A lysine stands out from a helix of the target, an anti-sigma factor antagonist from a Chloroflexota bacterium, with its charged tip next to a patch of hydrophobic side chains. A 65-residue helical minibinder is modelled against this surface. Every structure and binding outcome here comes from computation, and none has been measured.

Target sequence: MDSLTSLTTEERPDGLKVVRIHGDLDSMGTQLIQDAFSRAISDRTDTVIVDLSDVKFLSSSGMAMLLVKGKMLRQGGGNLILAGPSERVLDVLRLSGFHELFEIYPSVEEALAALEKRQGKK

Starting binder: MDYFDEFANNPNNAELLEEFVDEVEEDPEFAEEVKEELKRRAKGSSEKARRILQFLLEIIDAVEQ

That lysine is the target's Lys71. The binder's helix 2 lies by it and by Arg74 and Leu101, while helix 4 covers the target from Ser60 to Val68. Each round mutates the template, meaning the best binder so far, and is compared with it.

## Round 1: positions 18, 54 and 55

Q: True or false: would Glu18 to Gln, Gln54 to His and Phe55 to Tyr cost the binder some binding?

A: True; predicted binding falls, and the template stays. Glu18 forms a salt bridge with the target's Arg74, Gln54 grazes its Ser60, and Phe55 rests on its Met63, Ala64 and Phe98. The variant cannot be placed reliably, so its contacts are unknown. The lost charge or a hydroxyl in a hydrophobic patch could be responsible.

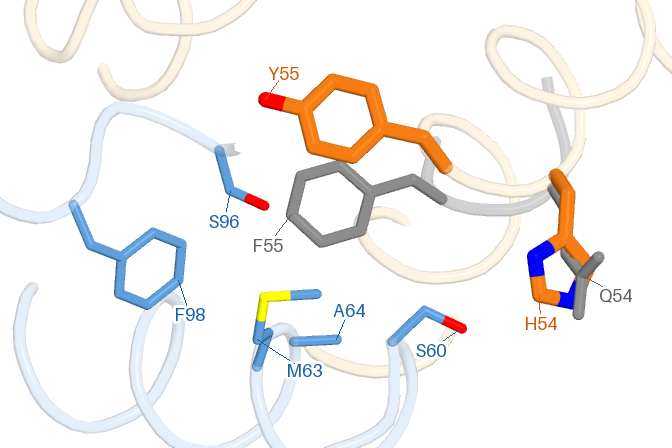
Phe55 to Tyr and Gln54 to His, overlaid on the template's pose near the target's Ser60, Met63 and Phe98, with old side chains gray, new ones orange and target residues blue. Only one of the repeated predictions is pictured each time, with dashes for its possible hydrogen bonds; the text counts only contacts that most of the models share.

## Round 2: position 54

Q: What does Gln54 to Asn do to binding?

A: It leaves predicted binding about the same, and the template stays. The shorter amide loses a faint touch on the target's Ser60, which seems to contribute little.

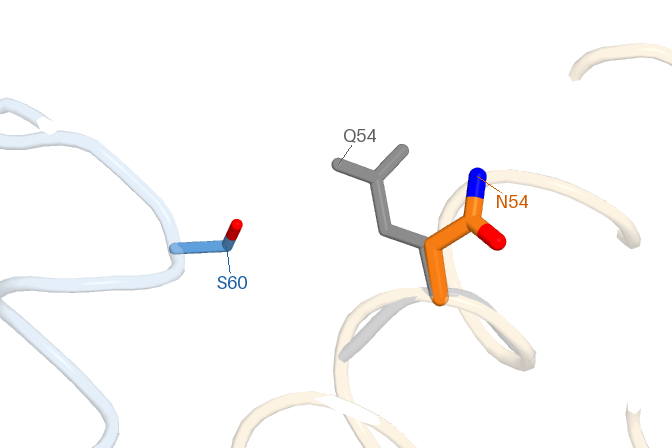
Gln54 to Asn beside the target's Ser60.

## Round 3: positions 5, 21 and 62

Q: If you tried Asp5 to Ala, Val21 to Ala and Ala62 to Val, what would you anticipate?

A: A predicted improvement, and this becomes the template. Val62 keeps alanine's contacts with the target's Ala64 and Val68 and also reaches Met65. Ala21 stays against the target's Lys71 but leaves Leu67, which the binder's Leu17 now meets. The binder's Ile59 gains the target's Ala64, and position 5 has no steady contact either way. Fuller hydrophobic packing may explain the gain, though no mutation can be credited alone.

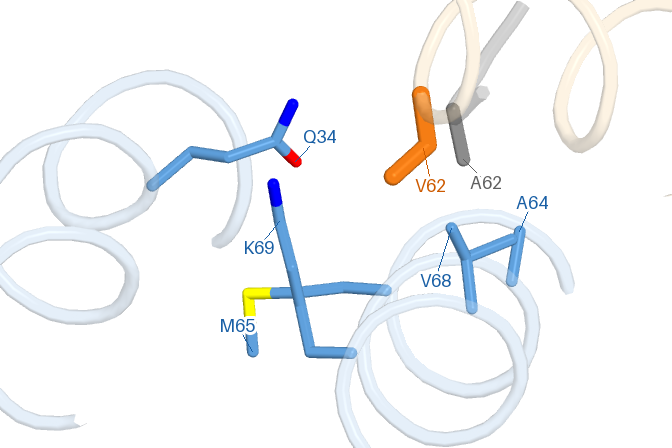
Ala62 to Val near the target's Ala64, Met65 and Val68.

## Round 4: positions 14 and 18

Q: Is Ala14 to Trp with Glu18 to Gln a gain, a loss or neutral?

A: A large predicted loss, so neither is kept. Ala14 sits against the target's Gly97, Phe98 and Leu101, and no dependable pose emerges for the variant. Tryptophan may be too bulky for that spot, but the loss of Glu18's charge confounds the result.

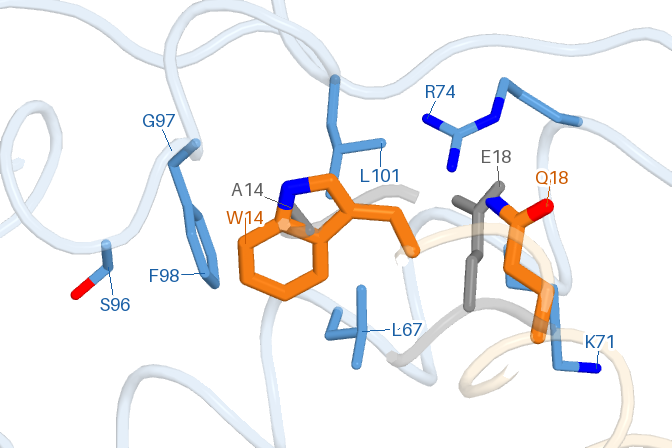
Ala14 to Trp and Glu18 to Gln near the target's Arg74, Gly97, Phe98 and Leu101.

## Round 5: positions 18, 38 and 55

Q: True or false: would Glu18 to Leu, Leu38 to Ile and Phe55 to Leu weaken binding?

A: False; predicted binding is retained, and the template stays. Leu18 gives up the salt bridge to the target's Arg74, keeps Lys71 and Leu101, and adds Leu67. Leu55 loses the target's Met63, and the binder's Glu58 loses hydrogen bonds to the target's Ser60 and Ser61 backbone. Position 38, in helix 3, stays off the interface. New packing may offset the losses.

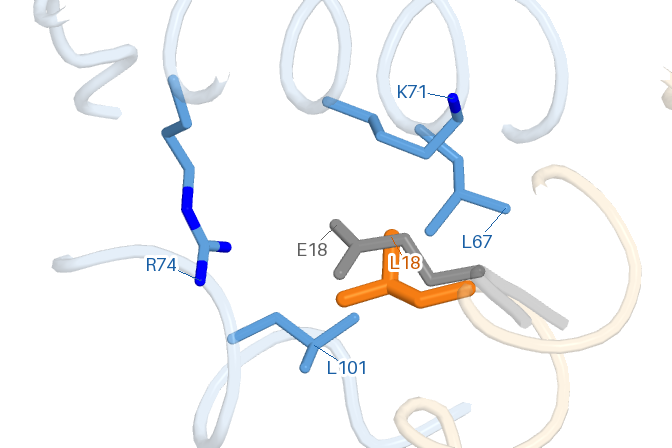
Glu18 to Leu among the target's Leu67, Lys71, Arg74 and Leu101.

## Round 6: position 65

Q: How does Gln65 to Leu affect binding?

A: It sharply impairs predicted binding and is dropped. Gln65, the binder's last residue, hydrogen-bonds to the target's Gln34 and lies against it. Leucine's side chain cannot make that bond, and the variant's placement becomes uncertain. This polar contact probably helps anchor the binder's end.

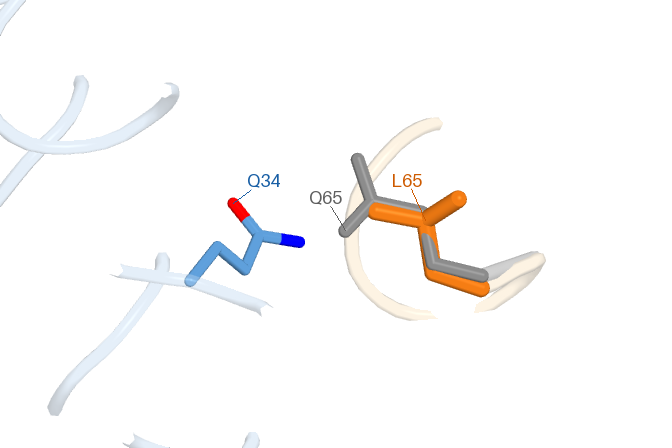
Gln65 to Leu beside the target's Gln34.

## Round 7: position 58

Q: What outcome would you expect from Glu58 to Asp?

A: An improvement in predicted binding, and Asp58 joins the template. Both acids pack against the target's Ser60 and Ser61 and hydrogen-bond to both serines, including the Ser61 backbone. These unchanged contacts do not explain the gain. Perhaps the shorter side chain gives up less flexibility on binding.

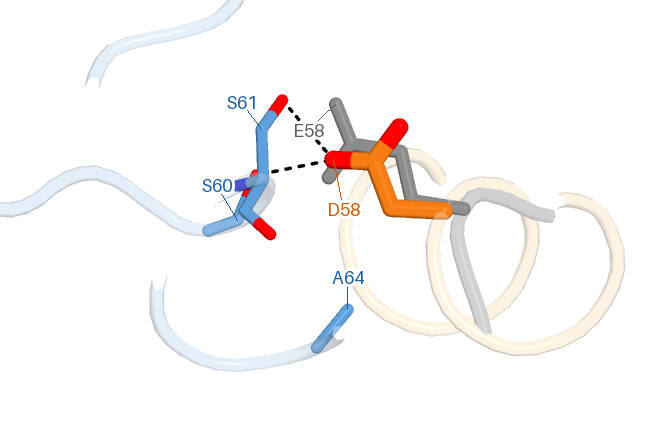
Glu58 to Asp at the target's Ser60 and Ser61.

## Round 8: positions 14 and 55

Q: How would you label Ala14 to Gly with Phe55 to Leu: gain, loss or neutral?

A: Neutral in the prediction, so the template stays. Gly14 only brushes the target's Ser96, Gly97, Glu100 and Leu101, while the binder's Asn12 settles against the target's Leu95. Leu55 keeps the target's Ser60, Met63 and Ala64 but misses Phe98. An aromatic ring at 55 appears dispensable.

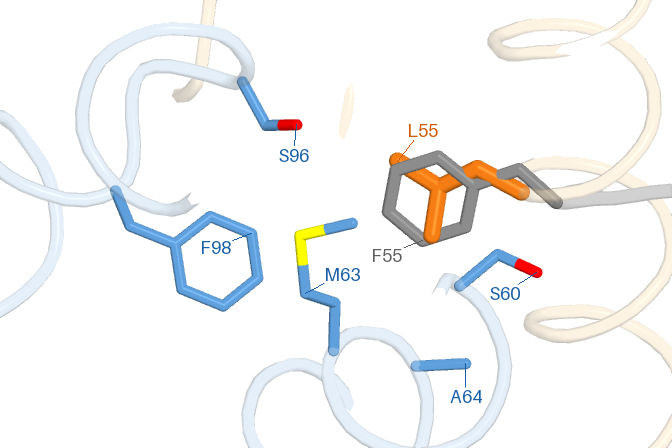
Phe55 to Leu near the target's Met63, Ala64 and Phe98.

## Round 9: positions 12, 17 and 58

Q: True or false: would Asn12 to Thr, Leu17 to Ile and Asp58 to Phe cost some binding?

A: True; much predicted binding is lost, and none is kept. Phe58 cannot reproduce the serine hydrogen bonds and instead lies on the target's Thr30, Gln34 and Ser61. The binder shifts, with Thr12 reaching the target's Met63 and Ser96, Ile17 adding Ala64, and both Ala14 and Glu18 leaving the target's Leu101. Losing the acid at 58 is a plausible cause, although it is not isolated.

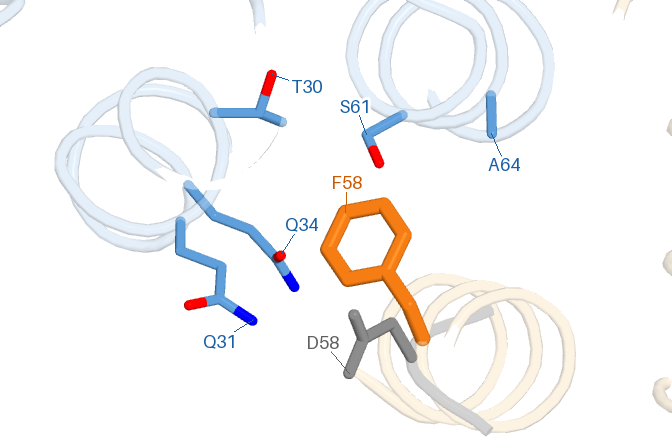
Asp58 to Phe near the target's Thr30, Gln34 and Ser61, with the old binder overlaid on the new pose.

## Round 10: positions 13 and 55

Q: What do Asn13 to Leu and Phe55 to Val do to binding?

A: They greatly impair predicted binding, and the template stays. Position 13, in a loop, only skims the target before and after. Val55 retains the target's Ser60 but loses Met63, Ala64 and Phe98. Valine may be too short for a patch that leucine still reaches, and it favors helices less. Leu13 could also contribute.

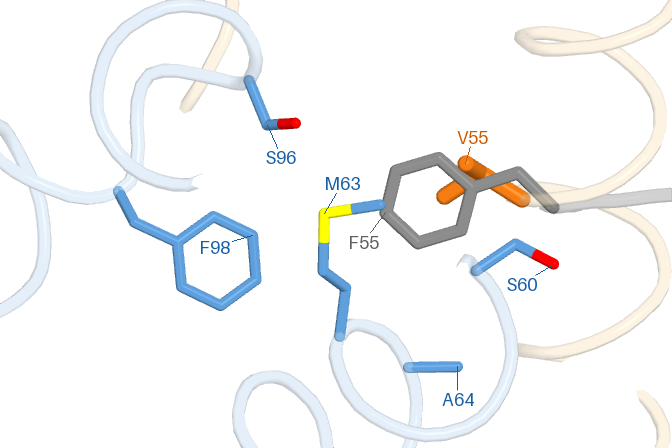
Phe55 to Val near the target's Ser60, Met63, Ala64 and Phe98.

## Round 11: position 57

Q: If you tried Leu57 to Trp, what would you anticipate?

A: A predicted decline, so Leu57 stays. Neither side chain makes steady contact with the target, though the binder's Ala14 loses the target's Phe98. The contacts offer little explanation, and the effect may be indirect.

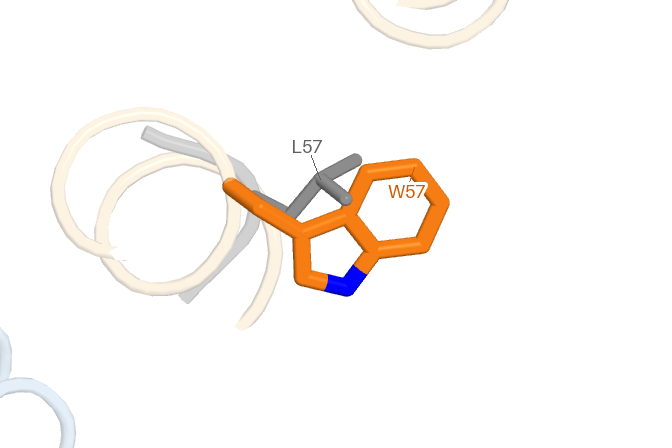
Leu57 to Trp, with no target residue near enough to show.

## Round 12: positions 22, 55 and 59

Q: Is the variant with Asp22 to Asn, Phe55 to Tyr and Ile59 to Trp a gain, a loss or neutral?

A: A large predicted loss, and it is discarded. Asp22 forms a salt bridge with the target's Lys71 and a hydrogen bond with Gln75, while Ile59 fits against the target's Ala64 and Leu67. The variant finds no reliable pose, as with Tyr55 in round 1. Lost charge, a buried hydroxyl and crowding by tryptophan are all possible causes.

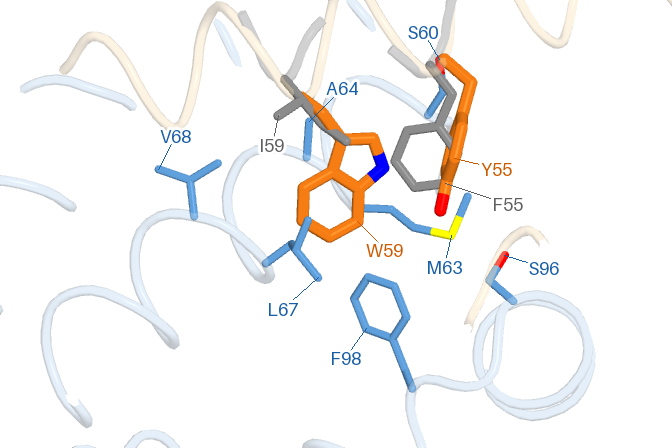
Phe55 to Tyr and Ile59 to Trp, overlaid on the template's pose near the target's Met63, Ala64, Leu67 and Phe98.

## Round 13: positions 15 and 18

Q: True or false: would Glu15 to Phe with Glu18 to Met weaken binding?

A: True; predicted binding drops, and the template stays. Phe15 lies on the target's Glu100 and Leu101, where Glu15 barely reaches Leu101. Met18 keeps the target's Leu67, Lys71 and Leu101 and adds Phe102, but loses the Arg74 salt bridge. Since round 5 tolerates losing that bridge, the contacts do not clearly explain the drop.

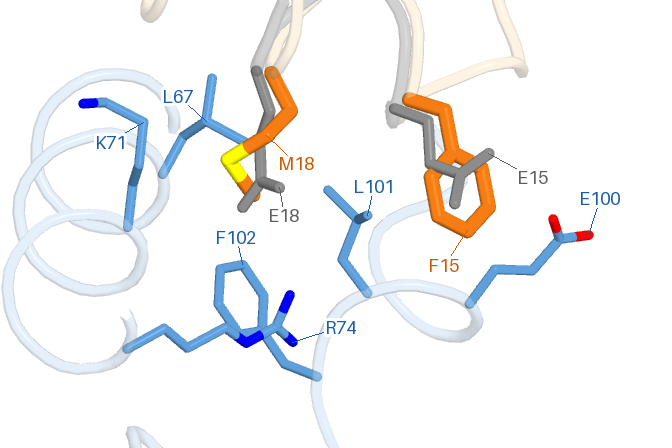
Glu15 to Phe and Glu18 to Met near the target's Arg74, Glu100, Leu101 and Phe102.

## Round 14: positions 12 and 18

Q: How do Asn12 to Met and Glu18 to Asp affect binding?

A: They severely impair predicted binding, and neither is kept. Met12 rests on the target's Ser96. Asp18 preserves the salt bridge to the target's Arg74 and its contact with Lys71, but falls short of Leu67 and Leu101. Reach may matter more than charge here, though Met12 may share the blame.

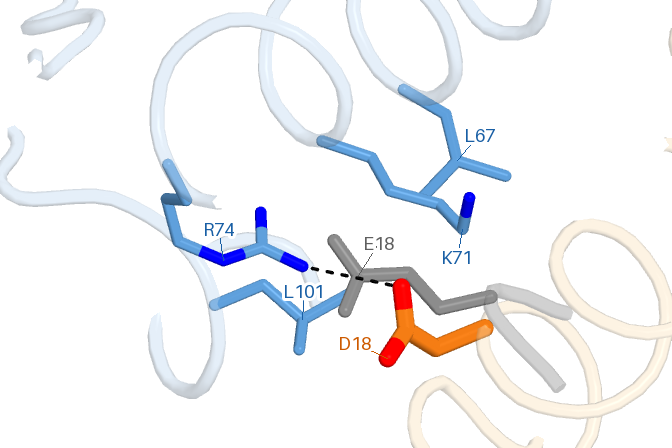
Glu18 to Asp near the target's Leu67, Lys71, Arg74 and Leu101.

## Round 15: positions 15 and 18

Q: What would you expect from Glu15 to Ala with Glu18 to Gln?

A: A decline in predicted binding, so the template stays. Ala15, like glutamate, hardly meets the target's Leu101. Gln18 trades the salt bridge with the target's Arg74 for a hydrogen bond and loses Leu67. It may offer neither glutamate's charge pairing nor leucine's packing, which fits rounds 1 and 4, although it is never tested alone.

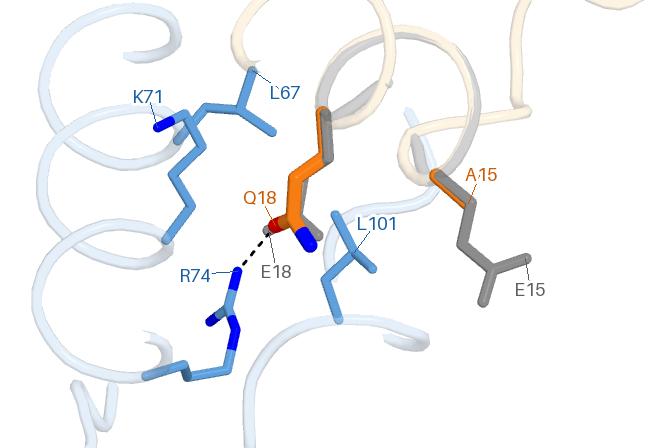
Glu18 to Gln and Glu15 to Ala near the target's Leu67, Arg74 and Leu101.

## Round 16: positions 12 and 15

Q: How would you label Asn12 to Gly with Glu15 to Tyr: gain, loss or neutral?

A: A predicted gain, and both enter the template. Tyr15 packs against the target's Glu100 and Leu101 and hydrogen-bonds to the Glu100 backbone, a bond Phe15 lacks. Gly12, like asparagine, only grazes the target from Leu95 to Gly97. Tyrosine's contacts are a likely contributor, but glycine may also ease the binder's loop.

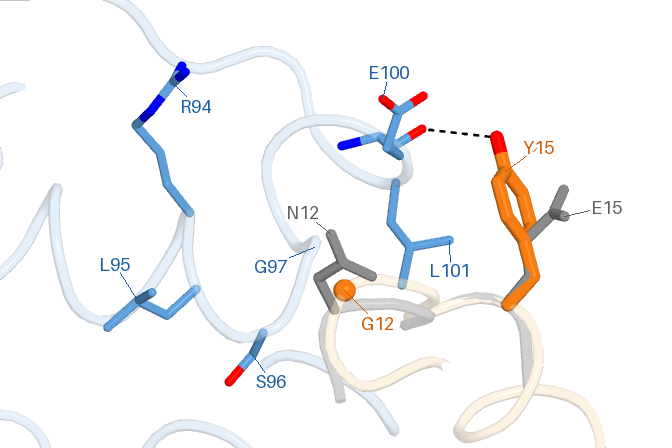
Asn12 to Gly and Glu15 to Tyr near the target's Ser96, Gly97, Glu100 and Leu101.

## Round 17: position 18

Q: True or false: would Glu18 to Leu cost the binder some binding?

A: False; predicted binding holds about level, and Glu18 stays. Leu18 covers the target's Leu67, Lys71 and Leu101 without the Arg74 salt bridge. The binder's Tyr15 and Asp22 lose their packing on the target's Glu100 and Lys71, respectively. This single mutation suggests that a well-fitting hydrophobic side chain can stand in for the charge pair.

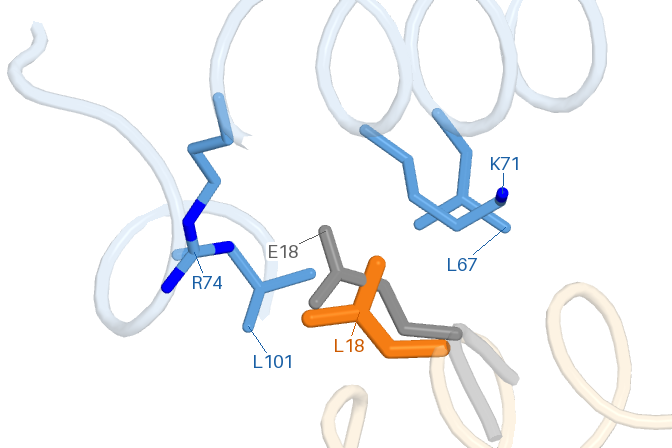
Glu18 to Leu beside the target's Leu67, Lys71, Arg74 and Leu101.

## What the predictions favor

The best design comes from round 16 and carries Ala5, Gly12, Tyr15, Ala21, Asp58 and Val62. It is predicted to bind far better than the starting binder, with a confidently modelled interface.

Final binder: MDYFAEFANNPGNAYLLEEFADEVEEDPEFAEEVKEELKRRAKGSSEKARRILQFLLDIIDVVEQ

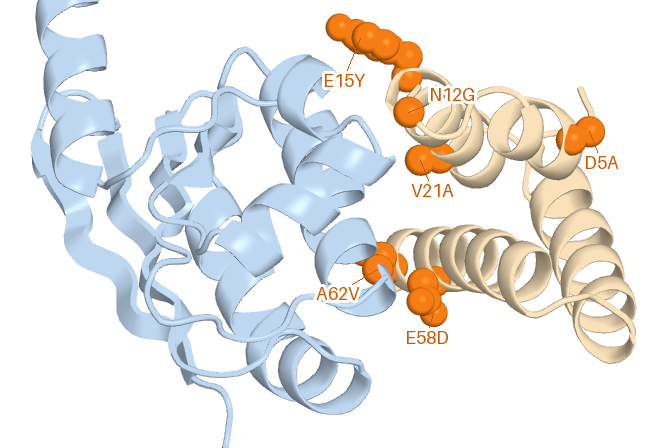
The final complex, with the target pale blue, the binder pale orange and side chains that differ from the start as orange spheres.

The predictions favor a hydrophobic center with polar anchors at its edges. On the binder's helix 4, Phe or Leu at 55, Ile59, Val62 and Val63 cover the target's Met63, Ala64, Met65, Leu67 and Val68. The clearest polar preferences are Asp58 at the target's Ser60 and Ser61, and Gln65 at its Gln34.

On helix 2, the favored pattern is a small residue at 14, Tyr15 by the target's Glu100 (paired with Gly12), and Glu or Leu at 18, reaching the target's Leu67 and Leu101. The binder's Asp22 and Glu25 pair with the target's Lys71, though neither is tested alone.

The predictions argue against Trp57 and Leu65 in the binder. Less certainly, because they appear only in combinations, they also disfavor Trp at 14 or 59, Gln, Asp or Met at 18, Tyr or Val at 55, and Phe at 58.